# Side-chain chemistry at a helix-and-strand site on a DUF721 protein

The site on this bacterial DUF721 domain-containing protein posed a mixed chemical problem. Its helices presented aliphatic and aromatic side chains, while its strands interleaved a tyrosine with arginines and an aspartate. A binder had to cover nonpolar surface without stranding the charges beside it.

Target sequence: MKRTDPKSVNQIIDEYLSHEGLTTTVDEQRAAYLWPEVVGHVINRYTTRRYVDKGVLHVYISSAPLKQELSFCRERLTADINAAIGRPVLTGIVIH

Starting design, a 94-residue minibinder: HDDEESIEELEKRLEEIKKLIKALKKLIKILEAFLAELEDDGDEEDEEEGEEIEDEIRKTREDIKEFKFILKNLKQELDYIKEEIKRKRKKKHS

The predicted pose of the binder on its target:
Amino acid sequence: MKRTDPKSVNQIIDEYLSHEGLTTTVDEQRAAYLWPEVVGHVINRYTTRRYVDKGVLHVYISSAPLKQELSFCRERLTADINAAIGRPVLTGIVIH
Amino acid sequence: HDDEESIEELEKRLEEIKKLIKALKKLIKILEAFLAELEDDGDEEDEEEGEEIEDEIRKTREDIKEFKFILKNLKQELDYIKEEIKRKRKKKHS
Repeated sequence: MKRTDPKSVNQIIDEYLSHEGLTTTVDEQRAAYLWPEVVGHVINRYTTRRYVDKGVLHVYISSAPLKQELSFCRERLTADINAAIGRPVLTGIVIH
Repeated sequence: HDDEESIEELEKRLEEIKKLIKALKKLIKILEAFLAELEDDGDEEDEEEGEEIEDEIRKTREDIKEFKFILKNLKQELDYIKEEIKRKRKKKHS
């Protein structure tokens, strides 16, 4: 008979997602969630849509100069988001 | 050119998003129940255990907030995809 382990929110989340086979999928959604944190309030105001598909974060930017600036930062932004998640979830970012 | 997804591809993503929304709603309910249990402060409480419970309450609230944001974003994407399918079907028939 096993003793009940101490309760932990991280354990509850990890067990649920693993049981449902959704760990990677939810990690991808965390990448979309973290976009405003990584780029900041001003840049996020110009972000009109974002989604993740097959490990790639797609973002739509309504400012052409900002779109160009962010395109130069794709590798850094990818690394920053992955670091914030703690795992290498994203393989890239596409700026539209 | 920049978003040339077919109707079939959009329908596949729509179904994937619906499944994820359903799963996240359930997870949020599980976490809300766990939070309520933590806030009732189980049994033997000393100052050290009280601090650990308060830390867990804070972490649980933060995780619920994160999943609610993810859920909101998924619902917005769901709406976008539904409108895009309608637009492509209308264009196909005109």

Every structure and binding outcome described here was computed rather than measured. A script chose the edits, and each trial was built on and compared with the best design so far, called the reference. Residues belong to the binder unless identified as the target's.

## The faces of the two binder helices

In trial 1, after L20T, K26L, L27E and E66F, the binder was predicted to hold the target far more loosely than the reference did. No reliable pose emerged. In helix 1, L20 had rested on target L22, T25 and Q29, and K26 and L27 on target Y16; in helix 2, E66 had paired with target R30. Placing a carboxylate at the nonpolar position 27 was one plausible cost.

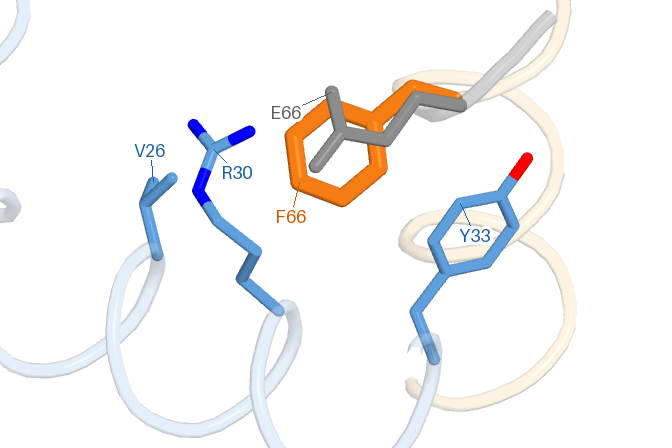
E66F beside target V26, R30 and Y33, with the old side chain gray, the new one orange and target residues blue. These views use one predicted model apiece and draw its polar contacts as dashes; the text counts only contacts that most of the models share.

With E56M, F67S and L74Y in trial 2, predicted binding suffered severely, and the pose was again uncertain. All three lay in helix 2, where E56 had hydrogen-bonded to the backbone of target V9, F67 had covered target I13, and L74 had met target Q29. Methionine could not supply that bond, and serine offered little nonpolar surface.

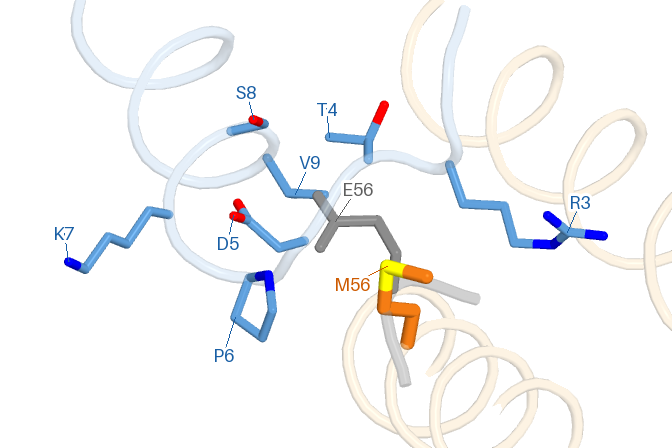
E56M beside target K7, S8 and V9.

The L27I, K59F, E66N and L74M variant of trial 3 probably bound far worse, according to the model. I27 reached target I13 and L17 as well as Y16, and M74 stayed on target Q29, but F59 and N66 found no lasting partner. A23 also lost its backbone hydrogen bond to target Y16. Broader contact at one position apparently did not offset losses elsewhere.

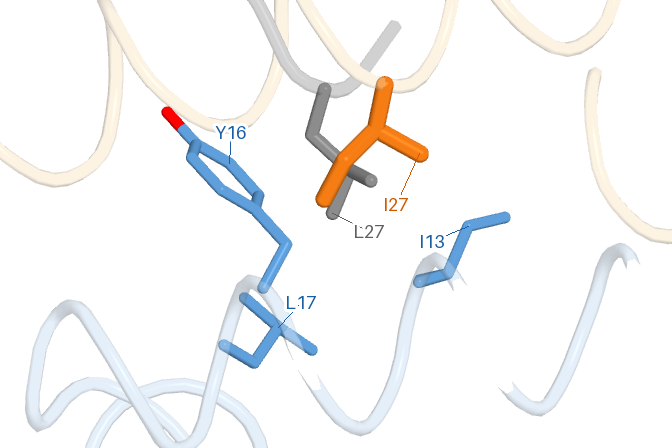
L27I with target I13, Y16 and L17.

With R13Y, L27Y, E56Y and T60Y in place, trial 4 was computed to underperform the reference badly. It gave no dependable pose. R13, in helix 1, had lain against target Y51, and E56 and T60 had bordered target S8 and V9. The four rings may have crowded the interface, though no contacts were available to show this.

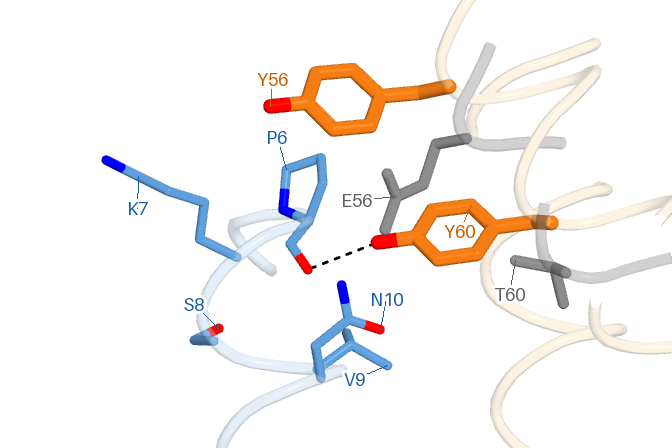
E56Y and T60Y near target S8, V9 and N10.

## The ends of the contact surface

In trial 5, F34Y, N73L and Y80F together appeared favorable to predicted binding, and the variant became the reference. Y34, in helix 1, kept its ring on target V9 and I12 and gained a hydrogen bond to the backbone of target K7. In helix 2, L73 settled against target A32 and R50, which asparagine had only grazed, while F80 stayed on target R49. Either the added hydroxyl or the added nonpolar contact could have helped.

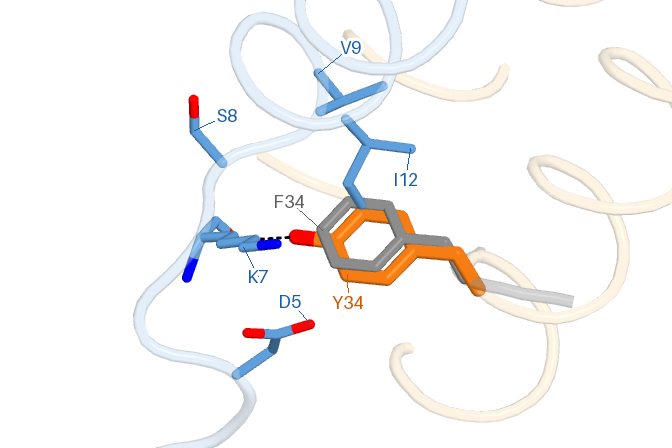
F34Y with target K7, V9 and I12.

After R13I, K59T and F67Q in trial 6, the modelled hold on the target was far weaker than the reference's. I13 of the binder no longer reached target Y51, and Q67 left target I13 and merely brushed target V26. T59 gained contact with target V9, but this and the removal of a repulsion with target R49 apparently could not make up the loss.

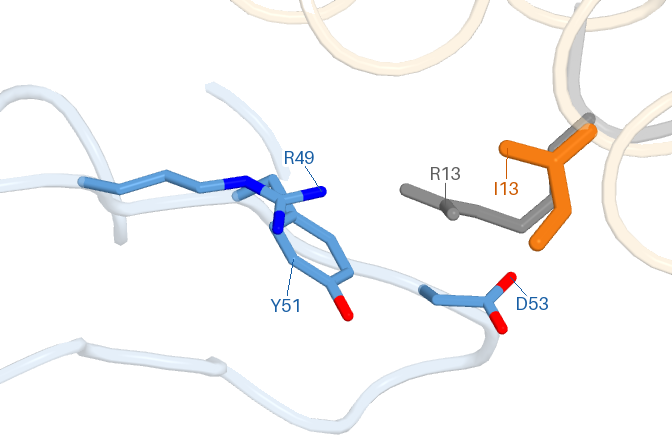
R13I near target R49, Y51 and D53.

## Along the target helices

With L20F, L31M and E56Q in trial 7, predicted binding deteriorated sharply. F20 extended its contacts from target T25 and Q29 to target L22 and V26, and M31 remained on target I13. Q56, however, lost both the packing on target S8 and V9 and the backbone hydrogen bond, suggesting that even an amide was a poor substitute for this carboxylate.

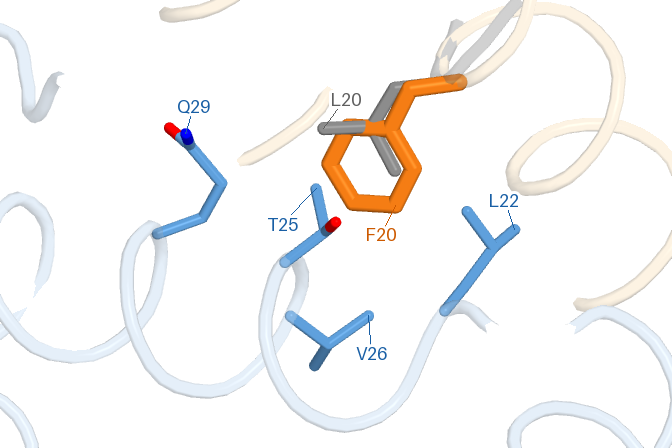
L20F with target L22, T25, V26 and Q29.

The L20F, E45A, I70F and E84D variant of trial 8 probably bound better, by prediction, and was carried forward as the reference. F20 made the same broad contacts as in trial 7, pointing to that trial's other edits as its problem. F70 took over isoleucine's contacts with target Q29, R30 and Y33, and D84, farther along helix 2, formed a new salt bridge with target R49. Loop position 45 stayed out of contact. No edit could be credited alone.

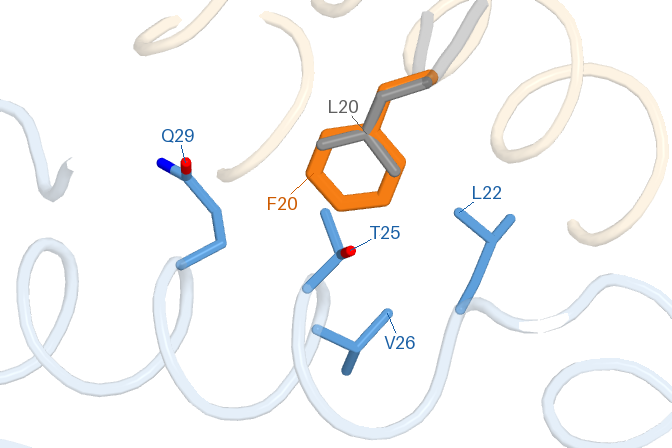
L20F beside target L22, T25, V26 and Q29.

With K26G, Y34I, F70Y and F80N in place, trial 9 was predicted to underperform the reference. Y70 added a hydrogen bond to target R30, and N80 still met target R49, but I34 lost target K7 and V9, keeping only I12. That loss may have outweighed the gain, and glycine at 26 may also have loosened helix 1.

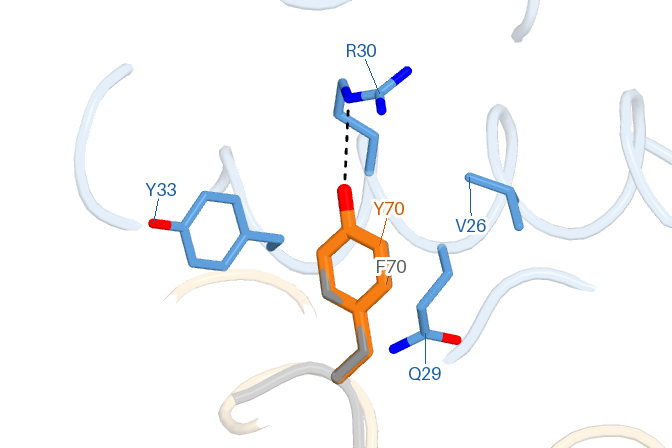
F70Y with target Q29, R30 and Y33.

In trial 10, K26R, D40K and E66M seemed jointly inconsequential for predicted binding, and the reference was retained. M66 stayed on target Y33 but gave up the salt bridge to target R30, while R26 formed one with target E20. K40 made no stable contact. The two ion pairs may have offset each other, or neither may have mattered much.

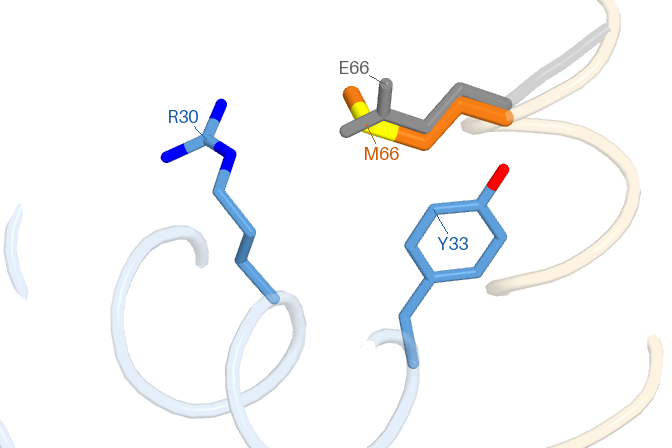
E66M beside target R30 and Y33.

## The target strands and the neighboring helices

After K26I, D63V and E77W in trial 11, the binder was expected to hold on far more loosely than the reference. I26 packed against target Y16, and V63 kept contact with target I13. W77, in helix 2, lay on target Y51 and D53 but forfeited the salt bridge to target R49, and R13 shifted off target Y51. An acid probably suited this arginine-bearing strand better than a bulky ring.

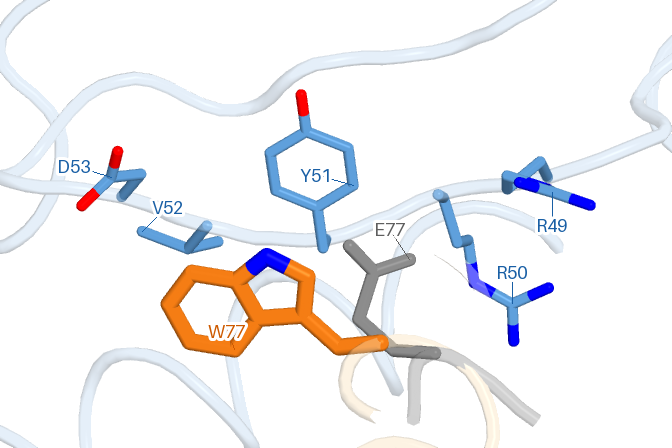
E77W near target R49, Y51 and D53.

With A23S, K26R, E77R and F80E in trial 12, computed binding suffered heavily. S23 gained a hydrogen bond to target E20, while R26 formed no salt bridge this time. R77 now set a positive charge beside target R49, and R13 again left target Y51. Although E80 paired with target R49, relocating the acid apparently did not compensate.

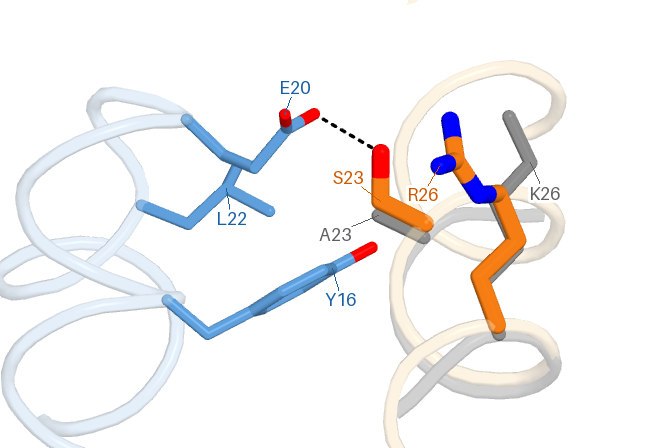
A23S and K26R near target Y16, E20 and L22.

The L27S, E56D, E66Y and F67M variant of trial 13 was predicted to bind far worse, and its pose could not be placed with confidence. Serine would cover less of target Y16, aspartate might fall short of the target V9 backbone, and positions 66 and 67 had lost a charge and a ring, respectively. These explanations remained conjecture.

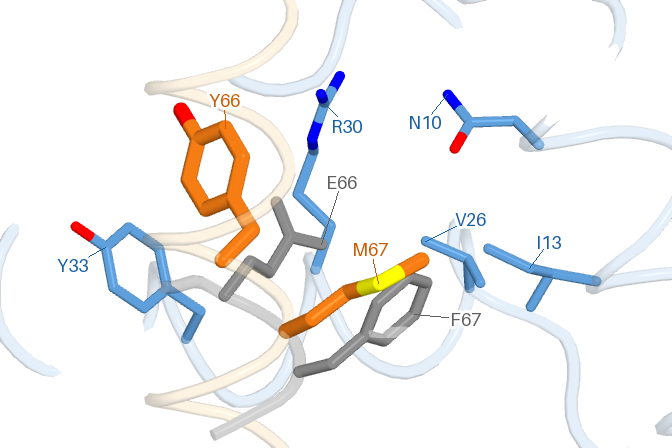
E66Y and F67M near target I13, R30 and Y33.

With D2P, E5W and S6T in place, trial 14 roughly matched the reference in predicted binding and was not carried forward. In the N-terminal loop, P2 reached target Y51, W5 only skimmed target D53, and T6 made no lasting contact. Removing E5 relieved a like-charge approach to target D53, and R13 paired with that aspartate. The contacts did not explain why these gains brought no benefit.

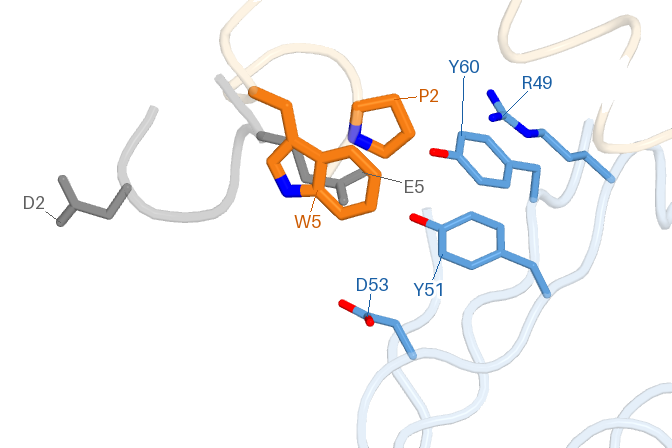
E5W and D2P near target R49, Y51 and D53.

In trial 15, A23L, L27F and E66K together appeared strongly unfavorable to predicted binding. L23 packed on target Y16 in place of the backbone hydrogen bond, and F27 spread across target I13, Y16 and L17. Meanwhile I30 lost target Y16 and Y34 lost its bond to target K7, suggesting that the added bulk displaced helix 1. K66 also brought a like charge near target R30.

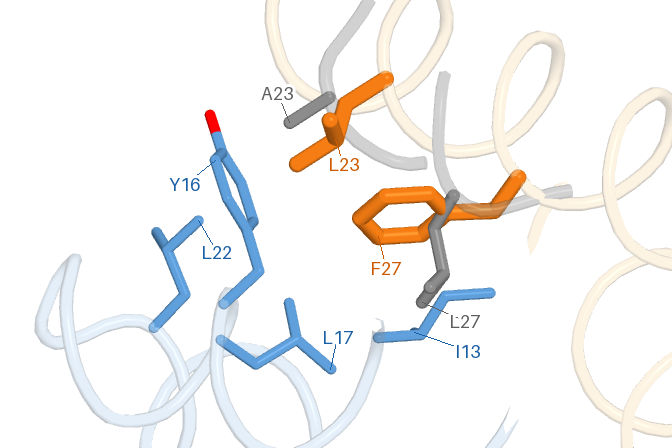
L27F and A23L with target I13, Y16 and L17.

After F20L, K26L, E77F and I81D in trial 16, the predicted hold on the target was far looser than the reference's. No trustworthy pose was obtained. Positions 26 and 81 had been marginal contacts, so the likelier costs were the smaller side chain at 20 and the loss of E77's salt bridge to target R49.

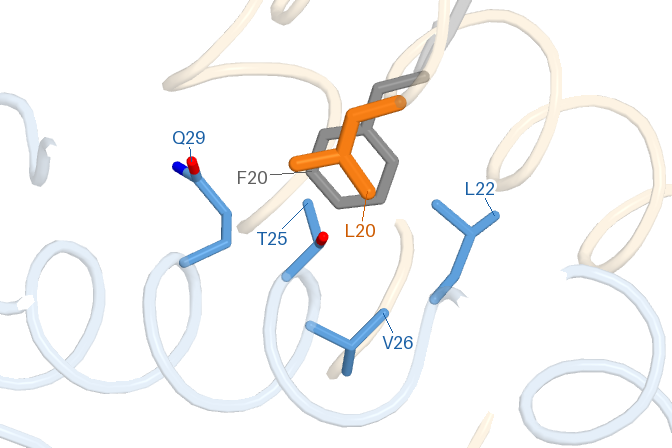
F20L, with the variant overlaid on the earlier design's pose, beside target L22, T25, V26 and Q29.

## The interface as a whole

The best design was that of trial 8, carrying L20F, F34Y, E45A, I70F, N73L, Y80F and E84D. Its interface was modelled with confidence, and it was predicted to bind far better than the starting design.

Final design: HDDEESIEELEKRLEEIKKFIKALKKLIKILEAYLAELEDDGDEADEEEGEEIEDEIRKTREDIKEFKFFLKLLKQELDFIKEDIKRKRKKKHS

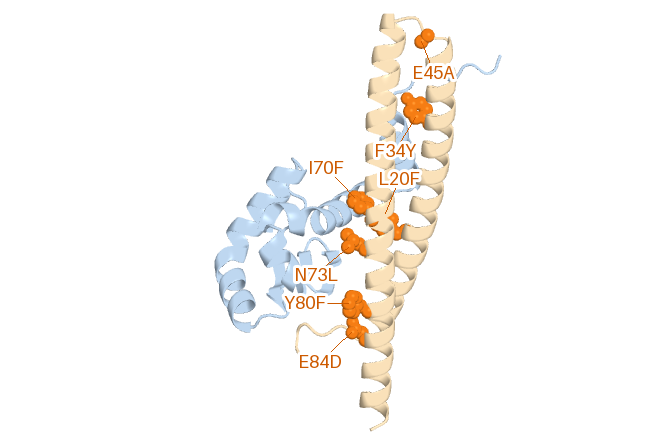
The final complex, with the target pale blue, the binder pale orange and side chains that differ from the start as orange spheres.

Because edits came in groups, preferences at individual positions remained inferences. The predictions favored a nonpolar core, with F20 and F70 along the target's L22 to Y33 stretch, L73 on target Y33 and R50, F67 on target I13, and A23 and L27 at target Y16. They also favored polar anchors around that core: Y34 and E56 bonded to the backbone of target K7 and V9, and E77 and D84 paired with target R49 beside F80.

Every variant that replaced R13, L27, E56, F67 or E77 was predicted to bind far worse, whereas changes in the N-terminal loop were tolerated, as was methionine at 66 alongside R26. The predictions argued against extra bulk near target Y16, new positive charges facing target R30 or R49, and trading an established polar anchor for more packing.